A phenylalanine, the only aromatic residue in the site considered here, sits on a strand of major sperm protein from Spirurina. The binder is a nanobody (VHH).

Target sequence: MVLKRLGKITEERYDLKLEPVELRWSTNGGLQKVFLSNPTNVRRAIKVKCSDNHLYRVNPVYSFIEPGQVLSVDVARQNGGAKVDKMIFVTAKANKGDQNPRTLFTEGASKPMMVLPLIAT

Starting nanobody: QVQLQESGGGLVQPGGSLRLSCAASGDISRFALLGWYRQSPGKQRELVATIFSSGNTNHVYSVKGRFTISRENAKNAWYLQMNSLKPEDTGVYYCHAESMTGGSSWGQGTQVTVSS

Folding the sequences together gives this model.
Amino acid sequence: MVLKRLGKITEERYDLKLEPVELRWSTNGGLQKVFLSNPTNVRRAIKVKCSDNHLYRVNPVYSFIEPGQVLSVDVARQNGGAKVDKMIFVTAKANKGDQNPRTLFTEGASKPMMVLPLIAT
Amino acid sequence: QVQLQESGGGLVQPGGSLRLSCAASGDISRFALLGWYRQSPGKQRELVATIFSSGNTNHVYSVKGRFTISRENAKNAWYLQMNSLKPEDTGVYYCHAESMTGGSSWGQGTQVTVSS
Repeated sequence: MVLKRLGKITEERYDLKLEPVELRWSTNGGLQKVFLSNPTNVRRAIKVKCSDNHLYRVNPVYSFIEPGQVLSVDVARQNGGAKVDKMIFVTAKANKGDQNPRTLFTEGASKPMMVLPLIAT
Repeated sequence: QVQLQESGGGLVQPGGSLRLSCAASGDISRFALLGWYRQSPGKQRELVATIFSSGNTNHVYSVKGRFTISRENAKNAWYLQMNSLKPEDTGVYYCHAESMTGGSSWGQGTQVTVSS
């Protein structure tokens, strides 16, 4: 029997979605992609952070994600020892006229984050 | 290199339905995402729908509830079921695949025309 929430229908389209939900690596490293979907009608921006910036490189580090867009983020891992790290996508609402996503990520108020485990074995 | 070929386009009246197919020359289970894009004359190619290796999907707002992307890994194919078609859905539809390690593949396109 399928459970149905009463009183309110919540569309997951109001949040960004990560795919996949983790990245697994060999210790030899390599290149992989992670995708962020914006299913909402609200423009968003992201800033990408990583727990080990020497072992992992990402492109882009800052970007807008337009309504309906799927953004591809390239992740590169160097050859290195087995360990667990994480990639953090800090998100912000963006206005139609915003030109530079970096300006939305100044020090101050905390912003919503999404975490991507990086697992090398 | 995987080759992609669309089929199922055509002329249809408003309110009608079409089912697009994308046939791949190789194993589609290895792609990170499979998708459909469309392009109207004089406009940029735009995303319509995406299906990920997990089975999760994303549909752009203008087609949600009317279009459904699906996949059949055993047939190396994915589909776009298009219901309640509108004149503004007219365009060339392209299938797209992207690997986890880089590399994009595109089909040649199939025309969809919705006209009364």

All structures and outcomes here come from computed predictions, not from measurements. Numbering is sequential along each chain, with no antibody scheme. Every substitution is in the binder, and each variant is compared with its parent, the best design so far. The first parent is the starting nanobody, which has no reliable placement on the target.

## Variant 1

Problem: What does p.Asn58Ser/p.Thr101Val, in the binding loops CDR2 and CDR3, do?

Solution: It scores below the parent. Neither design docks convincingly, so contacts cannot explain the result.

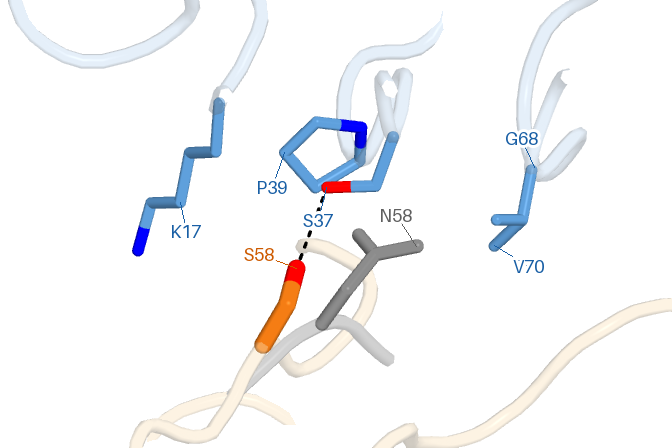
The substitution p.Asn58Ser (old side chain gray, new orange), with target Ser37, Pro39 and Gly68 in blue. These views use one predicted model apiece and draw its polar contacts as dashes; the text goes by what most predictions agree on, which may be fewer bonds.

## Variant 2

Problem: How does an added negative charge in CDR2, p.Ser53Asp, fare?

Solution: It is inferior by the score. The placement is uncertain before and after, leaving the cause open.

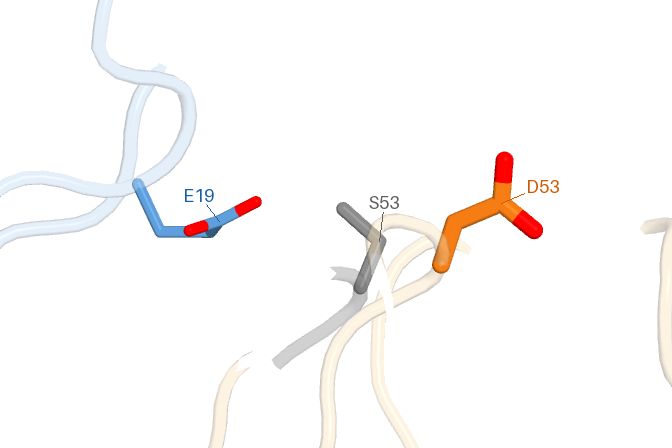
The substitution p.Ser53Asp, with target Glu19.

## Variant 3

Problem: What follows from turning a CDR3 acid into its amide, p.Glu98Gln?

Solution: A predicted gain follows, and this variant becomes the parent. The nanobody now has a defined position, with its Gln98 against target Phe35. A neutral amide may be easier than a carboxylate to bury beside an aromatic ring.

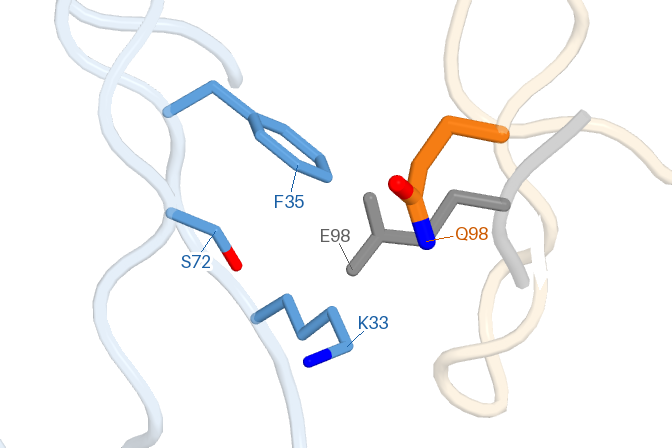
The substitution p.Glu98Gln, with target Lys33, Phe35 and Ser72.

## Variant 4

Problem: What happens when p.Ser99Tyr/p.Gly102Gln enlarges two CDR3 residues?

Solution: The pair is predicted to be harmful. Both original residues graze target Lys33, whereas the variant has no reliable placement. Crowding or reduced loop flexibility could be responsible.

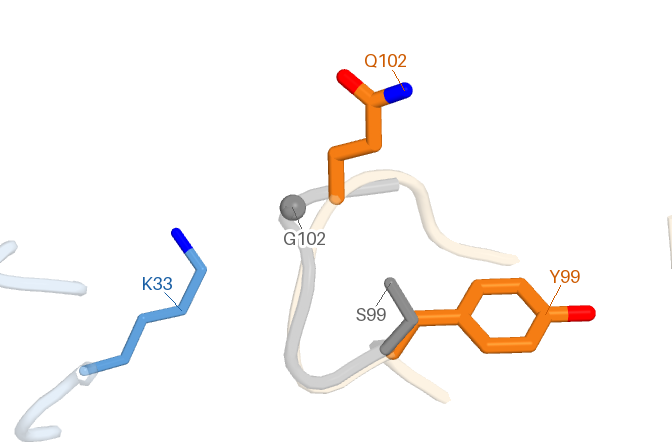
The substitutions p.Ser99Tyr/p.Gly102Gln, with target Lys33.

## Variant 5

Problem: How does the CDR2 pair p.Phe52Arg/p.His59Val compare with the parent?

Solution: It scores far below. In the parent, Phe52 rests against target Glu19 and Phe35, and His59 brushes target Pro39. The variant cannot be placed with confidence. Lost aromatic packing is a plausible cause, although the two effects are not separated.

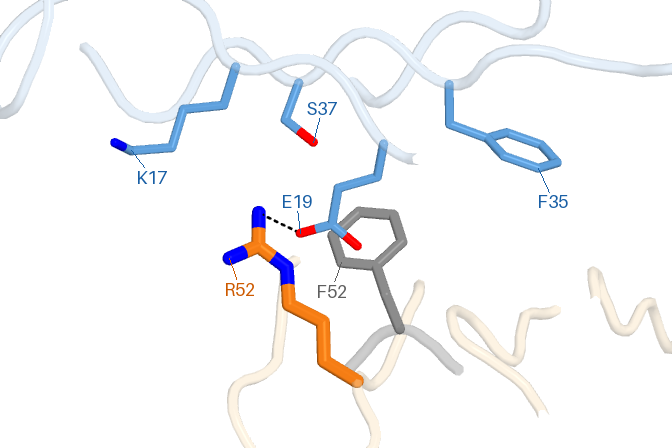
The substitution p.Phe52Arg, with target Glu19 and Phe35.

## Variant 6

Problem: What comes of p.Leu33Glu/p.Ser54Gly, in CDR1 and CDR2?

Solution: The result is a large predicted loss. The parent's Leu33 lies against target Phe35, and its Ser54 hydrogen-bonds to target Glu19. The variant has no clear binding mode, perhaps because it brings an acid to the ring and also removes the bonding hydroxyl.

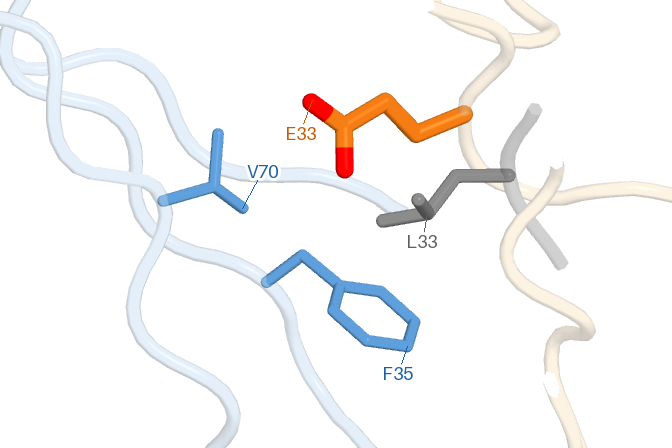
The substitution p.Leu33Glu, with target Phe35 and Val70.

## Variant 7

Problem: Does a larger hydrophobic side chain, p.Thr50Leu, suit CDR2?

Solution: It is predicted to destabilize the complex greatly. Binder Thr50 only just reaches target Val70, and with leucine the docking becomes uncertain. There may be too little room for the longer side chain.

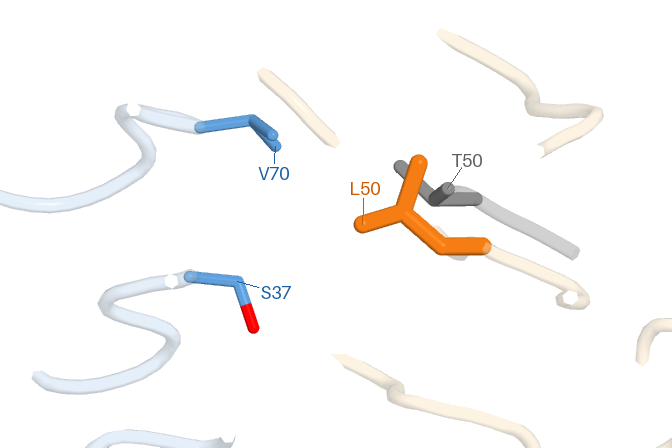
The substitution p.Thr50Leu, with target Ser37 and Val70.

## Variant 8

Problem: What does a new aromatic ring in CDR2, p.Asn58Tyr, bring?

Solution: It brings a large predicted loss. Binder Asn58 sits against Pro39 in a target loop, while the tyrosine variant finds no dependable position. The ring may be too bulky there.

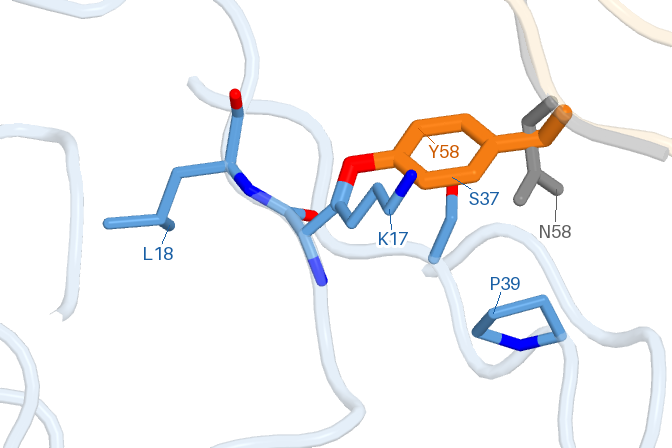
The substitution p.Asn58Tyr, with target Ser37 and Pro39.

## Variant 9

Problem: How do tryptophans in CDR1 and CDR2, p.Leu33Trp/p.Asn58Trp, fare?

Solution: They are far inferior by the score. The parent's Leu33 meets target Phe35 and its Asn58 meets target Pro39, but the variant has no credible placement. Excess bulk at binder position 58 would agree with the tyrosine result, though either tryptophan could contribute.

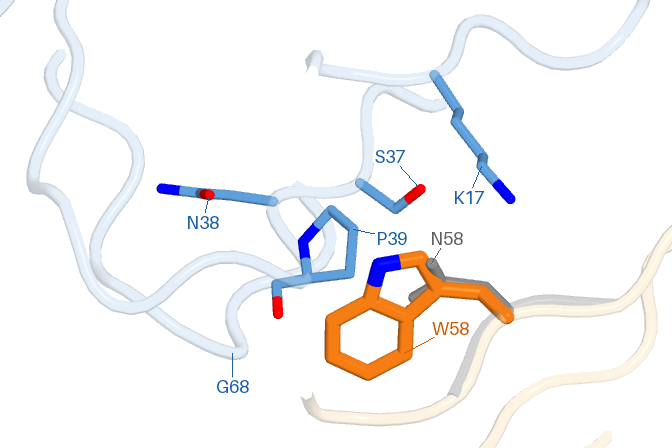
The substitution p.Asn58Trp, laid onto the parent's pose, with target Ser37, Asn38 and Pro39.

## Variant 10

Problem: What is the effect of an acid in CDR3, p.Met100Glu?

Solution: It is predicted to be very harmful. Binder Met100 lightly contacts target Lys33, so a salt bridge might seem possible, yet the glutamate variant has no settled position. A nearby opposite charge does not guarantee a useful pairing.

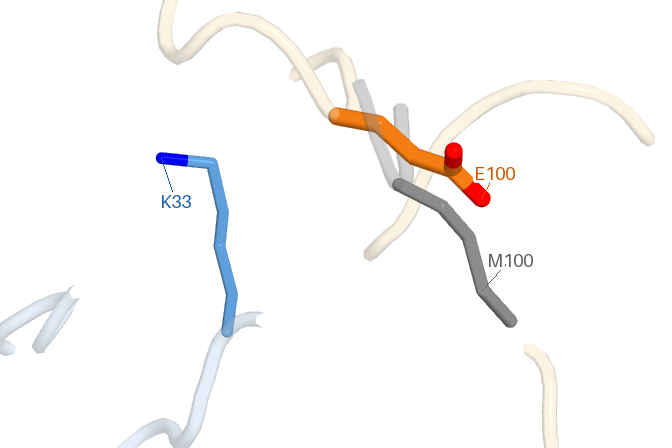
The substitution p.Met100Glu, with target Lys33.

## Variant 11

Problem: How does a small polar exchange in CDR2, p.Asn58Thr, score?

Solution: It scores below the parent. Asparagine's contact with target Pro39 gives way to uncertain docking. Threonine is small, so bulk alone cannot explain this position, and the amide's shape or hydrogen bonding probably matters too.

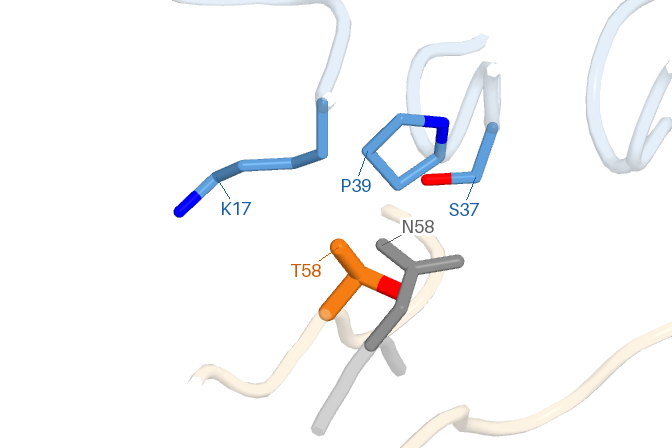
The substitution p.Asn58Thr, with target Lys17, Ser37 and Pro39.

## Variant 12

Problem: Can an aliphatic side chain replace a CDR2 ring, as in p.Phe52Leu?

Solution: The exchange is a large predicted loss. Phenylalanine lies against target Glu19 and Phe35, while leucine leaves the nanobody without a clear placement. Hydrophobicity alone appears insufficient.

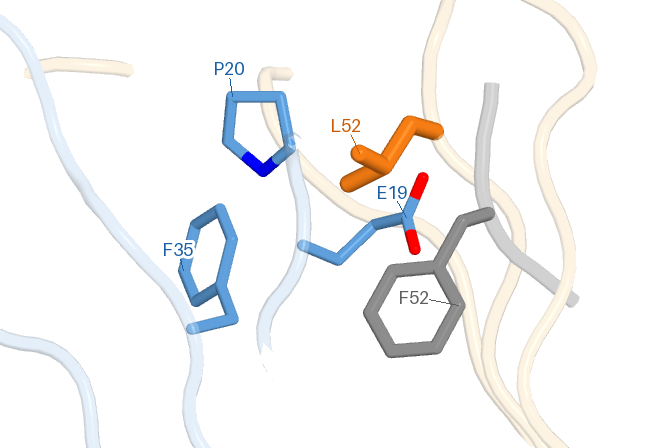
The substitution p.Phe52Leu, with target Glu19, Pro20 and Phe35.

## Variant 13

Problem: What happens when p.Ser54Asn trades a CDR2 hydroxyl for an amide?

Solution: The variant is far inferior by the score. Serine hydrogen-bonds to target Glu19, and with asparagine no reliable complex emerges. An amide can also donate a hydrogen bond, but its reach may not suit this spot.

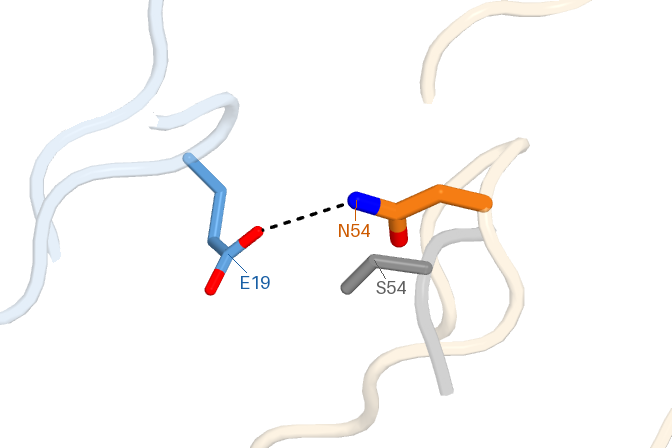
The substitution p.Ser54Asn, with target Glu19.

## Variant 14

Problem: What comes of p.Leu33Lys/p.Met100Gln, in CDR1 and CDR3?

Solution: The pair is far superior by the score and is carried forward. Binder Lys33 rests on target Phe35 as leucine did, presumably through its hydrocarbon stem. Where methionine only skimmed target Lys33, binder Gln100 forms a backbone-to-backbone hydrogen bond with it and presses against target Pro20.

Elsewhere, binder Asn58 gains a hydrogen bond to the backbone of target Gly68, binder Gln98 gains packing against target Lys33, and binder Leu47 loses its contact with target Gly68. The interface seems to resettle, and neither substitution can be credited alone.

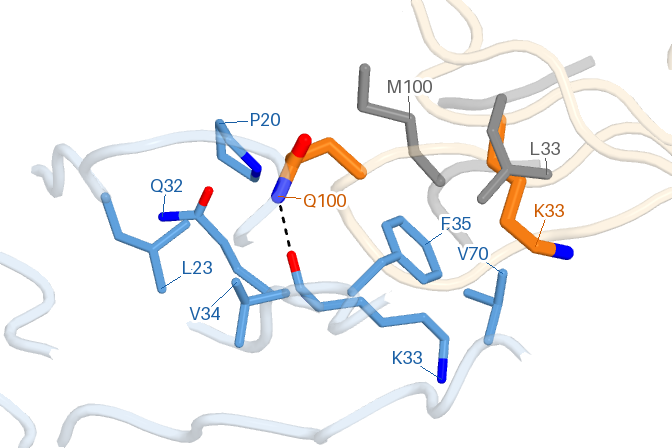
The substitutions p.Leu33Lys/p.Met100Gln, with target Pro20, Gln32, Lys33 and Phe35.

## Variant 15

Problem: How does an added positive charge in CDR2, p.Ser53Arg, fare?

Solution: It is predicted to be helpful and joins the parent. Neither serine nor arginine keeps a consistent contact with the target, so contacts do not explain the gain. Given the earlier loss with aspartate here, a longer-range charge effect is conceivable.

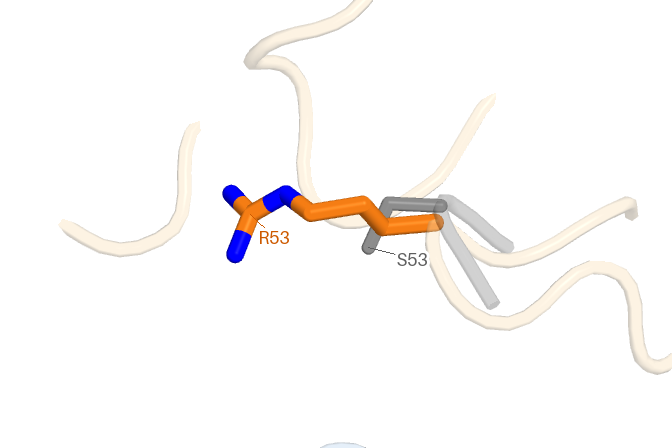
The substitution p.Ser53Arg, with no target residue near enough to draw.

## Variant 16

Problem: Does a beta-branched side chain, p.Phe52Ile, suit CDR2?

Solution: It is predicted to destabilize the complex strongly. The parent's Phe52 touches target Glu19, Phe35 and Val70, whereas the isoleucine variant cannot be placed reliably. Together with the leucine result, this suggests a need for the broad, flat ring.

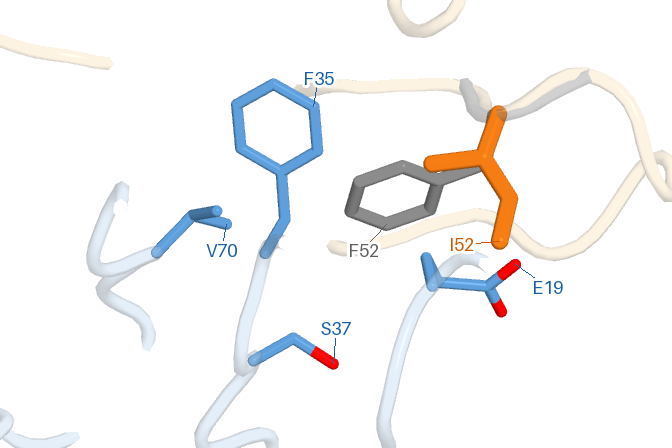
The substitution p.Phe52Ile, laid onto the parent's pose, with target Glu19, Phe35 and Val70.

## Variant 17

Problem: What does a ring-borne hydroxyl in CDR2, p.Ser54Tyr, do?

Solution: It scores far below the parent. Serine's hydrogen bond to target Glu19 disappears, and tyrosine makes no lasting target contact, although binder Asn56 now leans on that glutamate. As with asparagine, the donor group probably extends too far.

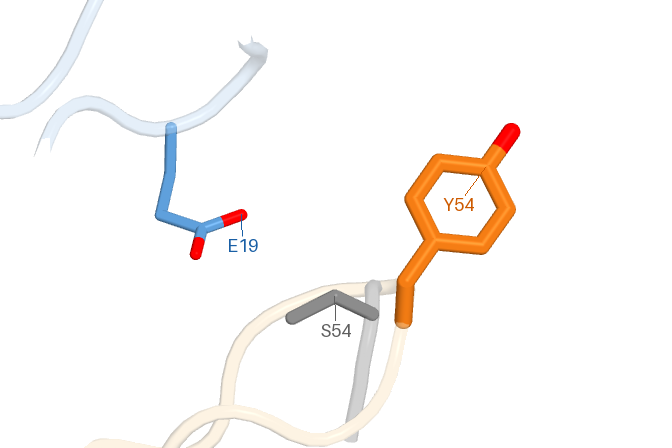
The substitution p.Ser54Tyr, with target Glu19.

## What the target wants

The best design carries p.Leu33Lys/p.Ser53Arg/p.Glu98Gln/p.Met100Gln. It scores far above the start and has a confidently predicted interface.

Final sequence: QVQLQESGGGLVQPGGSLRLSCAASGDISRFAKLGWYRQSPGKQRELVATIFRSGNTNHVYSVKGRFTISRENAKNAWYLQMNSLKPEDTGVYYCHAQSQTGGSSWGQGTQVTVSS

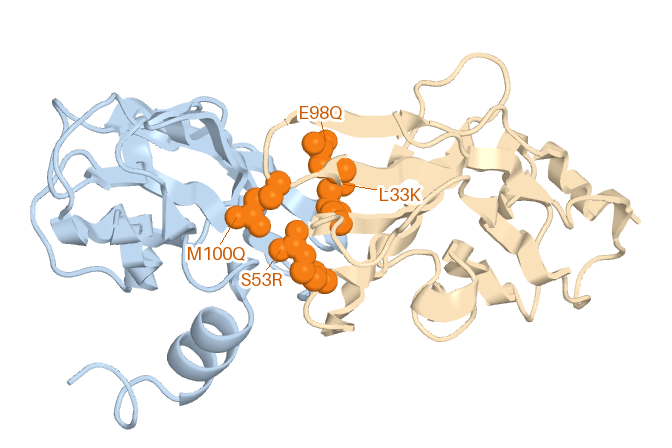
The final complex, with the target pale blue, the binder pale orange and side chains that differ from the start as orange spheres.

The predictions favor a binder that surrounds target Phe35, here with Ala32, Lys33, Phe52 and Gln98. They prefer phenylalanine at binder position 52 and a neutral amide at 98. Lysine at 33 and glutamine at 100 are favored as a pair. In the final model, binder Gln100 meets target Pro20 and hydrogen-bonds to target Gln32 and the backbone of target Lys33.

Around this center, the predictions favor compact polar residues. Binder Ser54 and Asn56 hydrogen-bond to target Glu19, while binder Asn58 fits against target Ser37 and Val70 and bonds to the backbone of target Gly68. Arginine is favored at binder position 53 despite lacking a steady contact. Framework residues Leu47, Tyr61 and Lys64 meet target Gln69, Asn41 and Pro39, respectively, but their preferences are untested.

In the binder, the predictions disfavor acids at 53, 98 and 100, aliphatic replacements for Phe52, larger residues at 54, leucine at 50, and tyrosine or threonine in place of Asn58.